# Side-chain swaps in a minibinder against a RelE/ParE family toxin

The target was a bacterial type II toxin-antitoxin system RelE/ParE family toxin.

Target sequence: MRIRFLTPARRDLEDAVLYYGAQRSKLGGDFVREVRSTIKRIAEFPEAWHSLSGSIRRCQMNRFPYGIIYTATGNNILIIAVAHLHREPDHWRLRFDES

Starting binder sequence: MSDYERFARIIRKYLREAKRNGIDQQKFRKVFKEIEKTPGGMRILARIHESLDPEGRRLLIQAYNAYKALSPLWDELDQ

A model of the two together, with the target as the first chain:
Amino acid sequence: MRIRFLTPARRDLEDAVLYYGAQRSKLGGDFVREVRSTIKRIAEFPEAWHSLSGSIRRCQMNRFPYGIIYTATGNNILIIAVAHLHREPDHWRLRFDES
Amino acid sequence: MSDYERFARIIRKYLREAKRNGIDQQKFRKVFKEIEKTPGGMRILARIHESLDPEGRRLLIQAYNAYKALSPLWDELDQ
């Protein structure tokens, strides 16, 4: 499986790492490890996770109140957003265009 | 211009922007990668850090810690 991040999703992840790292320096690394673990779960079972709209799904992270929003086609996984489940759960909708 | 002067100018610019608009991690990633490739670059970064006011020192460490945390992922995916 090939993994790619949209540019705004890359920024989401970077902003979350900056946020948690400012709380405690260890937490930034912890957040990245949970993102990698979540991406692994997506890659293992791309169709297992909660459907949001069309081919777009969300896999929740285990240790942080975030979800990874993605779409999977063939051998490709496109990460659309790293979204806080309670504050901006739908901000990804402006980013994805299936055309 | 020396490596110190070049990197100090870039980092101070990015910190001024960060004080107004928050850290732009992509900009910091680019300069940190260049510093790591430069002989003596980490000593240069330490000297720059020591030259900053307290807020600048805090922001630079925050950006560098995020850079270190993210690098294994981005290095893998940016291939």
């Amino acid at each position: 499986m090939r993994i790619r991040f949209l540019t705004p999703a890359r920024r989401d992840l970077e902003d979350a790492v900056l946020y948690y790292g400012a709380q405690r320096s260890k937490l930034g690394g912890d957040f990245v490890r949970e993102v990698r673990s979540t991406i692994k779960r997506i890659a293992e079972f791309p169709e297992a996770w909660h459907s949001l709209s069309g081919s777009i799904r969300r896999c929740q992270m285990n240790r942080f109140p975030y979800g990874i929003i993605y779409t999977a086609t063939g051998n490709n996984i496109l990460i659309i957003a790293v979204a806080h489940l309670h504050r901006e759960p739908d901000h990804w909708r402006l980013r994805f265009d299936e055309s | 211009m020396s490596d110190y002067e070049r990197f100090a100018r870039i980092i101070r610019k990015y910190l001024r922007e960060a004080k107004r608009n928050g850290i732009d991690q992509q900009k910091f990633r680019k300069v940190f990668k260049e510093i790591e490739k430069t002989p003596g670059g980490m000593r240069i970064l330490a000297r720059i850090h020591e030259s900053l006011d307290p807020e600048g020192r805090r922001l630079l460490i925050q950006a560098y810690n995020a850079y270190k945390a993210l690098s294994p992922l981005w290095d893998e995916l940016d291939q």

All structures and binding effects here were computed rather than measured, and they may be mistaken.

## R29W+Q62F+L70Y

With R29W+Q62F+L70Y applied, predicted binding fell sharply, so the starting design remained the parent sequence. In that binder, R29 lay near the target's like-charged R10, Q62 hydrogen-bonded to the backbone of target L18, and L70 sat among target L13, E14, V17 and V32. The variant could not be placed reliably. Three aromatic rings may have crowded the interface, but no single swap could be blamed.

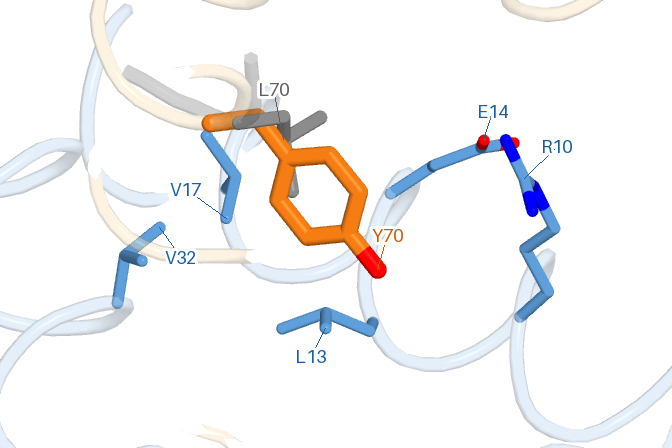
L70Y overlaid on the parent's pose, with the old side chain gray, the new one orange, and target R10, L13, E14, V17 and V32 blue. In every panel, a dashed line is a polar contact in that particular model; the text follows the consensus of the predictions, so the two can differ.

## I10K

Against the target, the I10K form was predicted to perform on a par with the parent sequence, and it was not kept. Neither isoleucine nor lysine at this helix 1 position made lasting contact with the toxin.

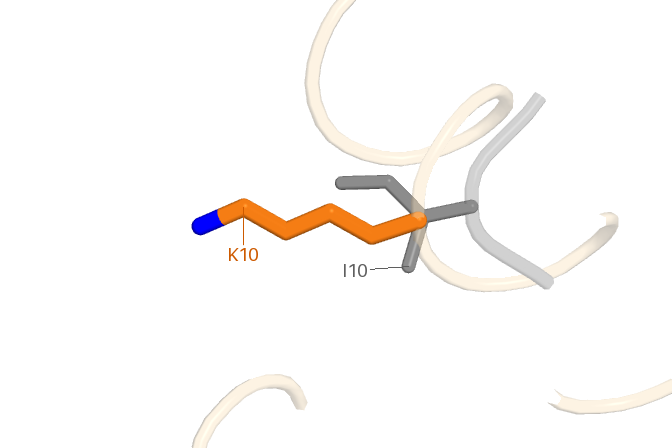
I10K, with no target residue near enough to show.

## A66G

Relative to the parent sequence, A66G was expected to bind worse. The alanine in binder helix 4 had rested on target L18, whereas glycine only grazed target V17, and binder Q62 lost its hydrogen bond. Removing the methyl group probably cost both packing and helix stability.

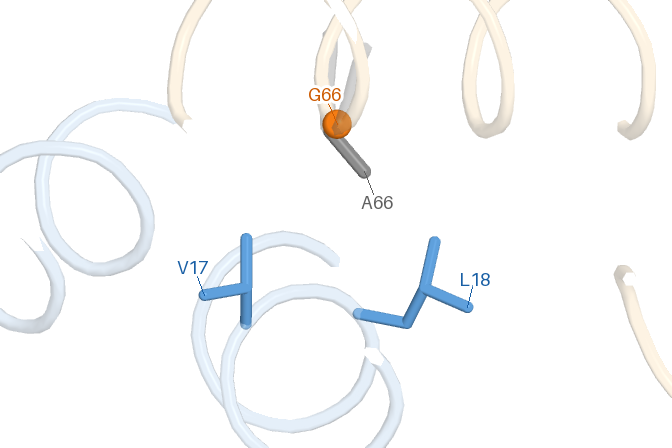
A66G with target V17 and L18.

## Q25R

The Q25R variant suffered a large loss of predicted affinity. The glutamine in binder helix 2 had leaned on target E14. Arginine kept that contact, reached target L18 and formed salt bridges with target E14 and D15, while binder Q26 let go of E14. These contacts did not readily explain the loss, although exposed salt bridges often barely repay the cost of shedding water.

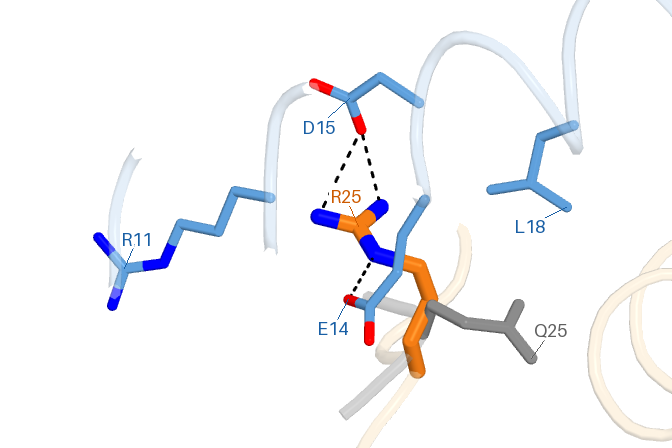
Q25R with target R11, E14, D15 and L18.

## L70Q

L70Q gave a binder modelled as far looser than the parent sequence. Leucine had joined helix 4 to target L13, E14, V17 and V32, and with glutamine no dependable binding arrangement emerged. A polar amide was probably a poor match for this largely hydrophobic patch.

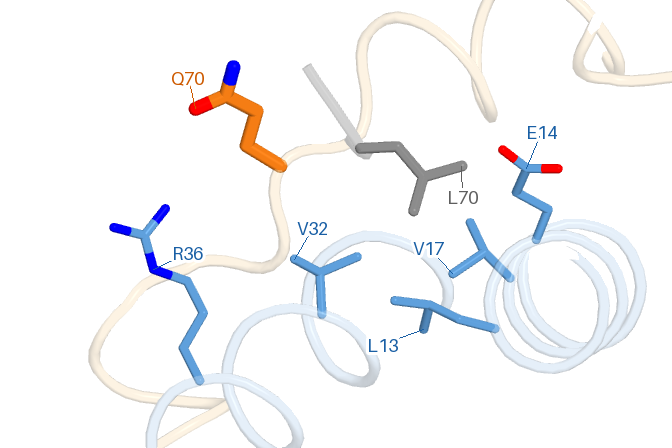
L70Q overlaid on the parent's pose, with target L13, E14, V17, V32 and R36.

## L73G

Computed binding strength for L73G was far lower than for the parent sequence. This helix 4 leucine had only brushed target F5, L13, V32, V35 and R36, yet without it the binder's placement became uncertain. Those light contacts may have added up, or glycine may have weakened the helix.

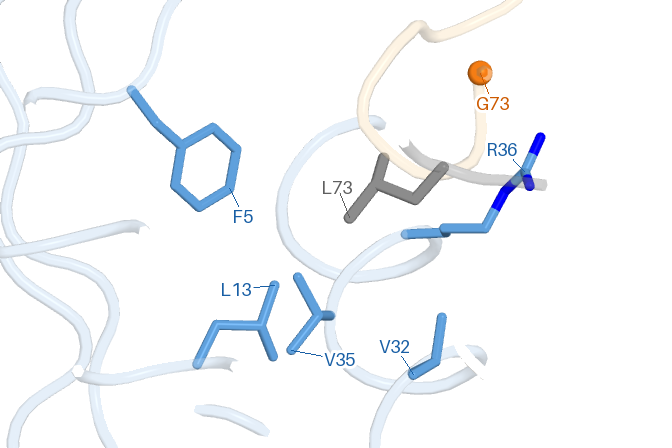
L73G overlaid on the parent's pose, with target F5, L13, V32, V35 and R36.

## L70V

With L70V applied, predicted binding was maintained, and the parent sequence kept its leucine. Valine still met target L13, E14 and V32, though not V17. Binder Q25 gained a hydrogen bond to the target's E14 backbone, while binder Q26 lost its packing there and Q62 its hydrogen bond. A somewhat smaller aliphatic side chain apparently sufficed.

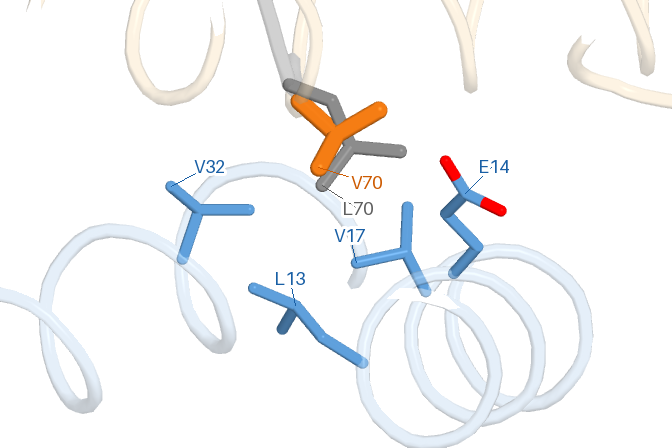
L70V with target L13, E14, V17 and V32.

## L77P

Against the target, the L77P form was predicted to perform far worse than the parent sequence. Leucine, near the end of helix 4, had covered target I3 and F5, but proline made no lasting contact. Binder L73 settled against target L13, yet binder W74 lost its hydrogen bond to target E14, and D78 its salt bridge to target R10. Proline, lacking a backbone NH, probably distorted the helix end.

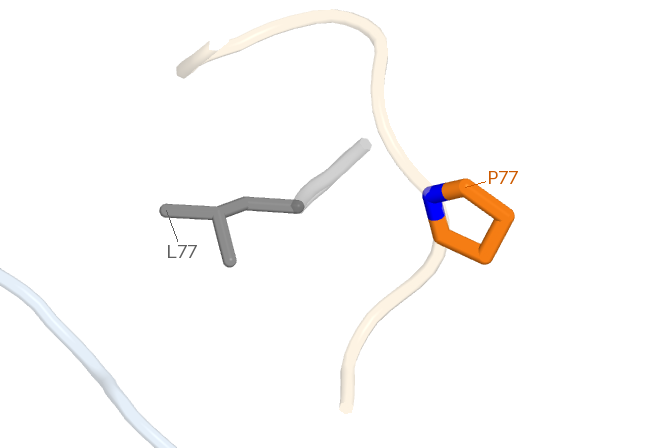
L77P with the old binder overlaid on the new pose and no target residue near enough to show.

## A66W

Relative to the parent sequence, A66W was expected to bind far worse. Alanine had fitted against target L18, whereas the tryptophan variant yielded no trustworthy complex. Helix 4 presumably ran too close to the target here to admit an indole ring.

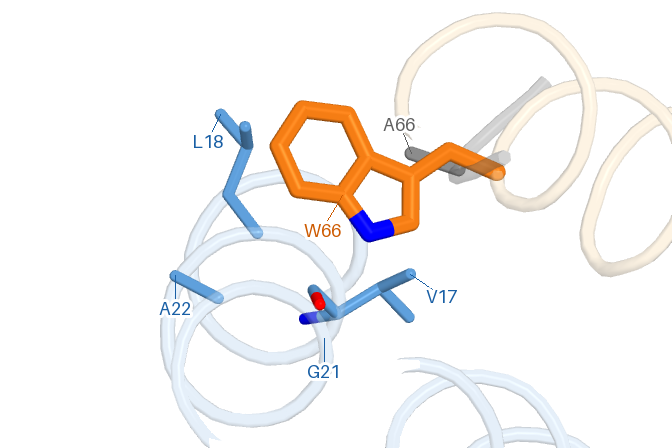
A66W with target V17, L18, G21 and A22.

## R29M

The R29M variant kept its predicted affinity and was not carried forward. Methionine removed the helix 2 positive charge near target R10 but found no stable contact itself, while binder L73 gained packing against target V32. The repulsion had apparently cost little.

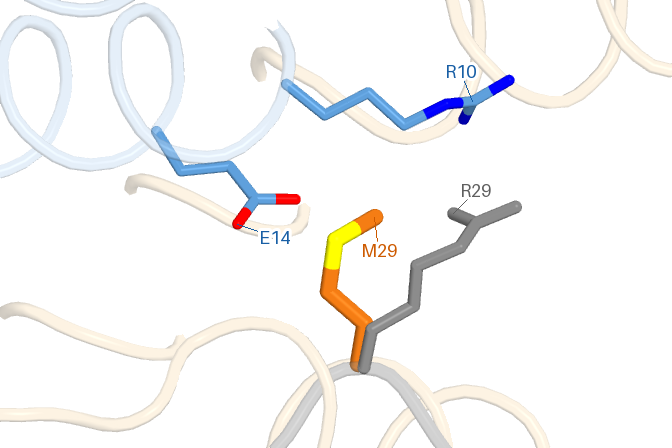
R29M with target R10 and E14.

## E34Q

E34Q gave a binder modelled as level with the parent sequence, which stayed unchanged. Neither the acid nor the amide at this helix 2 position engaged the target, so the charge seemed dispensable.

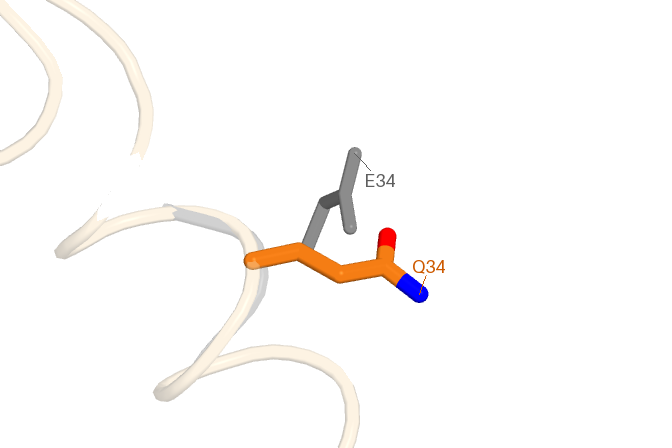
E34Q, with no target residue close by.

## I23R

Computed binding strength for I23R was lower than for the parent sequence. Like isoleucine, arginine in this binder loop lay against target L18, and it added a backbone hydrogen bond with target R11. Binder Q62 lost its hydrogen bond, but L70V had tolerated that. A branched hydrophobe may simply have suited L18 better than a flexible, charged chain.

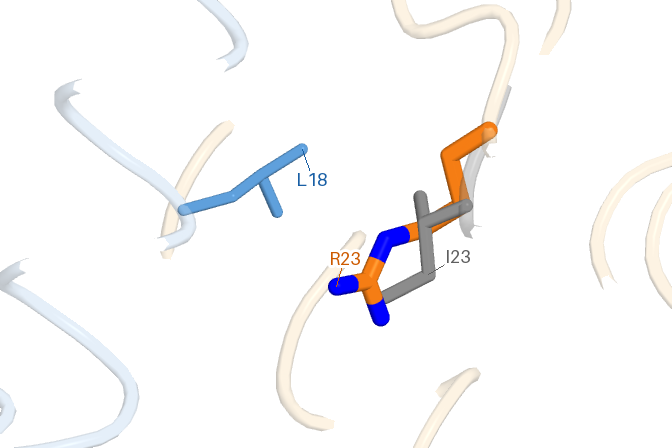
I23R with target L18.

## D78W

With D78W applied, predicted binding was reduced. The aspartate at the end of helix 4 had formed a salt bridge with target R10. Tryptophan merely rested against that arginine, and binder W74 lost its hydrogen bond to target E14. The added surface seemingly could not replace these polar interactions.

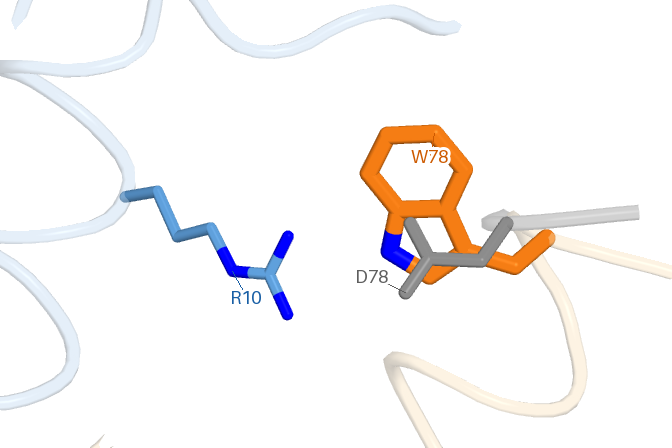
D78W with target R10.

## Q25M

Against the target, the Q25M form was predicted to perform better than the parent sequence, and it became the new parent. Where glutamine had met only target E14, methionine also reached target L18. Binder Q26 lost its hydrogen bond and packing with E14, just as with Q25R, so that loss could not explain their opposite outcomes. More likely, this spot beside L18 favored an uncharged, hydrophobic chain.

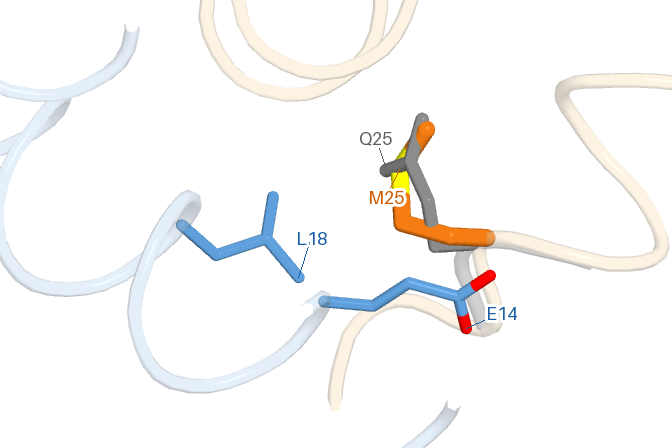
Q25M with target E14 and L18.

## Q26E+A69S+L70A

Relative to the parent sequence, now carrying M25, Q26E+A69S+L70A was expected to bind far worse. In helix 2, E26 brought a negative charge near target R11 and E14. In helix 4, S69 skimmed target V17, G28, G29 and V32 as alanine had, while A70 retained only faint contact with target L13 and V32. Binder R29 traded its proximity to target R10 for a salt bridge with E14, and binder Q62 came away from target L18. Lost packing at position 70 was a plausible cause, though L70A was never tested alone.

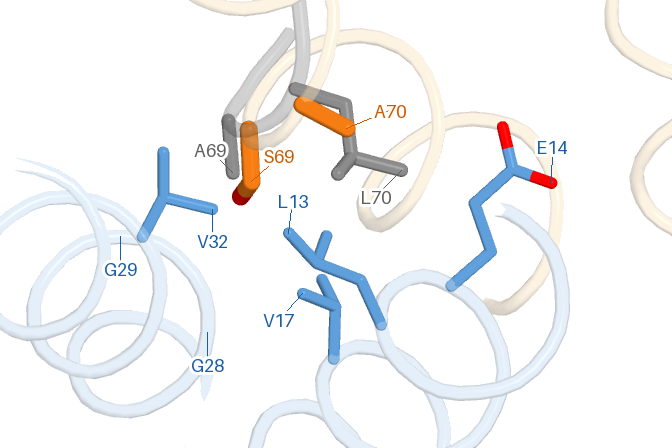
L70A and A69S with target L13, E14, V17, G28, G29 and V32.

## S2T+R57Q+Y67H

The S2T+R57Q+Y67H variant gained predicted affinity, and all three swaps joined Q25M in the parent sequence. Binder position 2 lay in the N-terminal loop, and 57 and 67 in helix 4. None held a target contact before or after, so the contacts neither explained the gain nor singled out a swap.

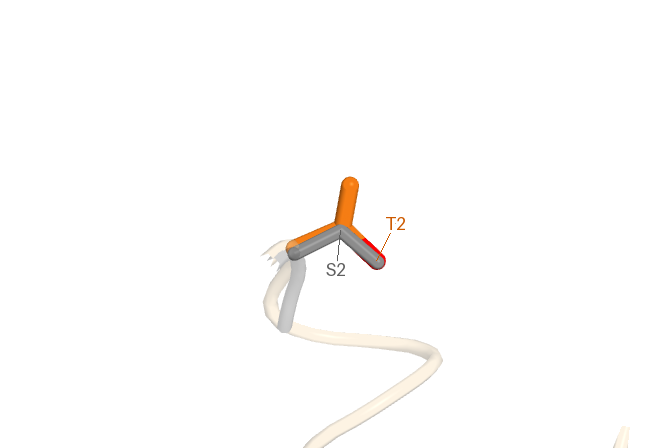
S2T, with no target residue near enough to show.

## E50R

E50R gave a binder modelled as tighter than the parent sequence, and it was carried forward. Neither side chain at this helix 3 position made steady contact with the target. The charge reversal might have acted through the binder's fold or longer-range electrostatics, but the contacts offered no explanation.

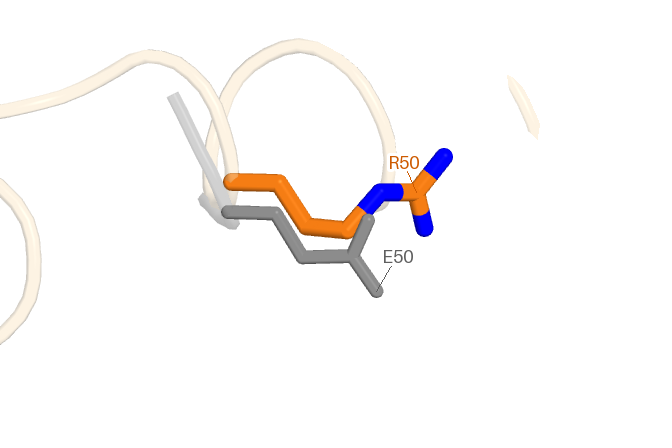
E50R, with no target residue close by.

## Q26K

Computed binding strength for Q26K was level with that of the parent sequence, so glutamine stayed. In this parent, Q26 in helix 2 again lay against target E14 and hydrogen-bonded to it and to target R10. Lysine only grazed E14, suggesting that those bonds contributed little overall.

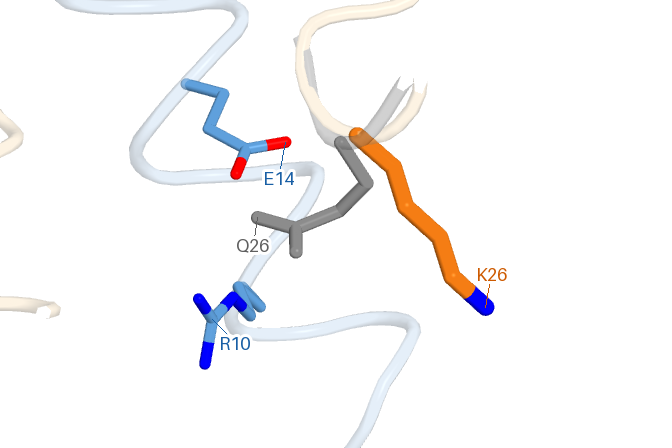
Q26K with target R10 and E14.

## The resulting binder and the target's preferences

The best design was S2T+Q25M+E50R+R57Q+Y67H. It was predicted to bind far better than the starting binder, through a confidently modelled interface.

Final sequence: MTDYERFARIIRKYLREAKRNGIDMQKFRKVFKEIEKTPGGMRILARIHRSLDPEGQRLLIQAYNAHKALSPLWDELDQ

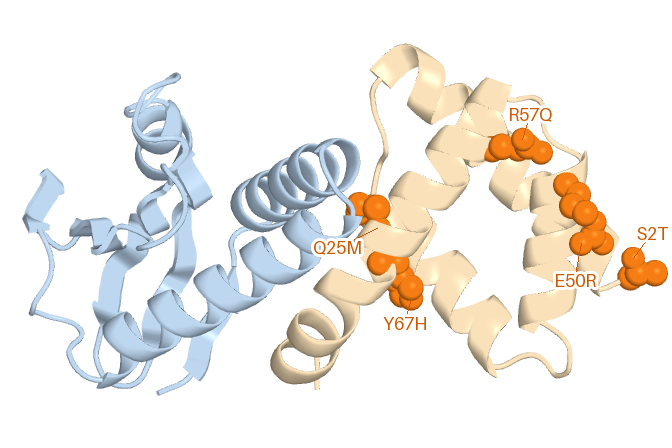
The whole final complex, with the target pale blue, the binder pale orange and the side chains changed from the start as orange spheres.

The predictions favored a binder anchored by the hydrophobic face of helix 4. Binder L70 sat among target L13, E14, V17 and V32, where valine also served but glutamine did not. Binder L73 met target V32 and R36, and L77 covered target I3 and F5. Binder W74, never swapped, spanned target F5, R10, L13 and E14 and hydrogen-bonded to E14. Around target L18, the preferred binder residues were a small alanine at 66, isoleucine at 23 and methionine at 25, with Q62 bonding to the target backbone.

Acidic residues completed the interface, with binder D78 paired to target R10 and the untested E76 to target R36. Binder positions 26 and 29 each tolerated a single swap, and changes away from the interface helped for unclear reasons. The predictions argued against glycine or proline on the binding face of helix 4, bulk at 66, arginine at 23 or 25, and trading the charge at 78 for an aromatic ring.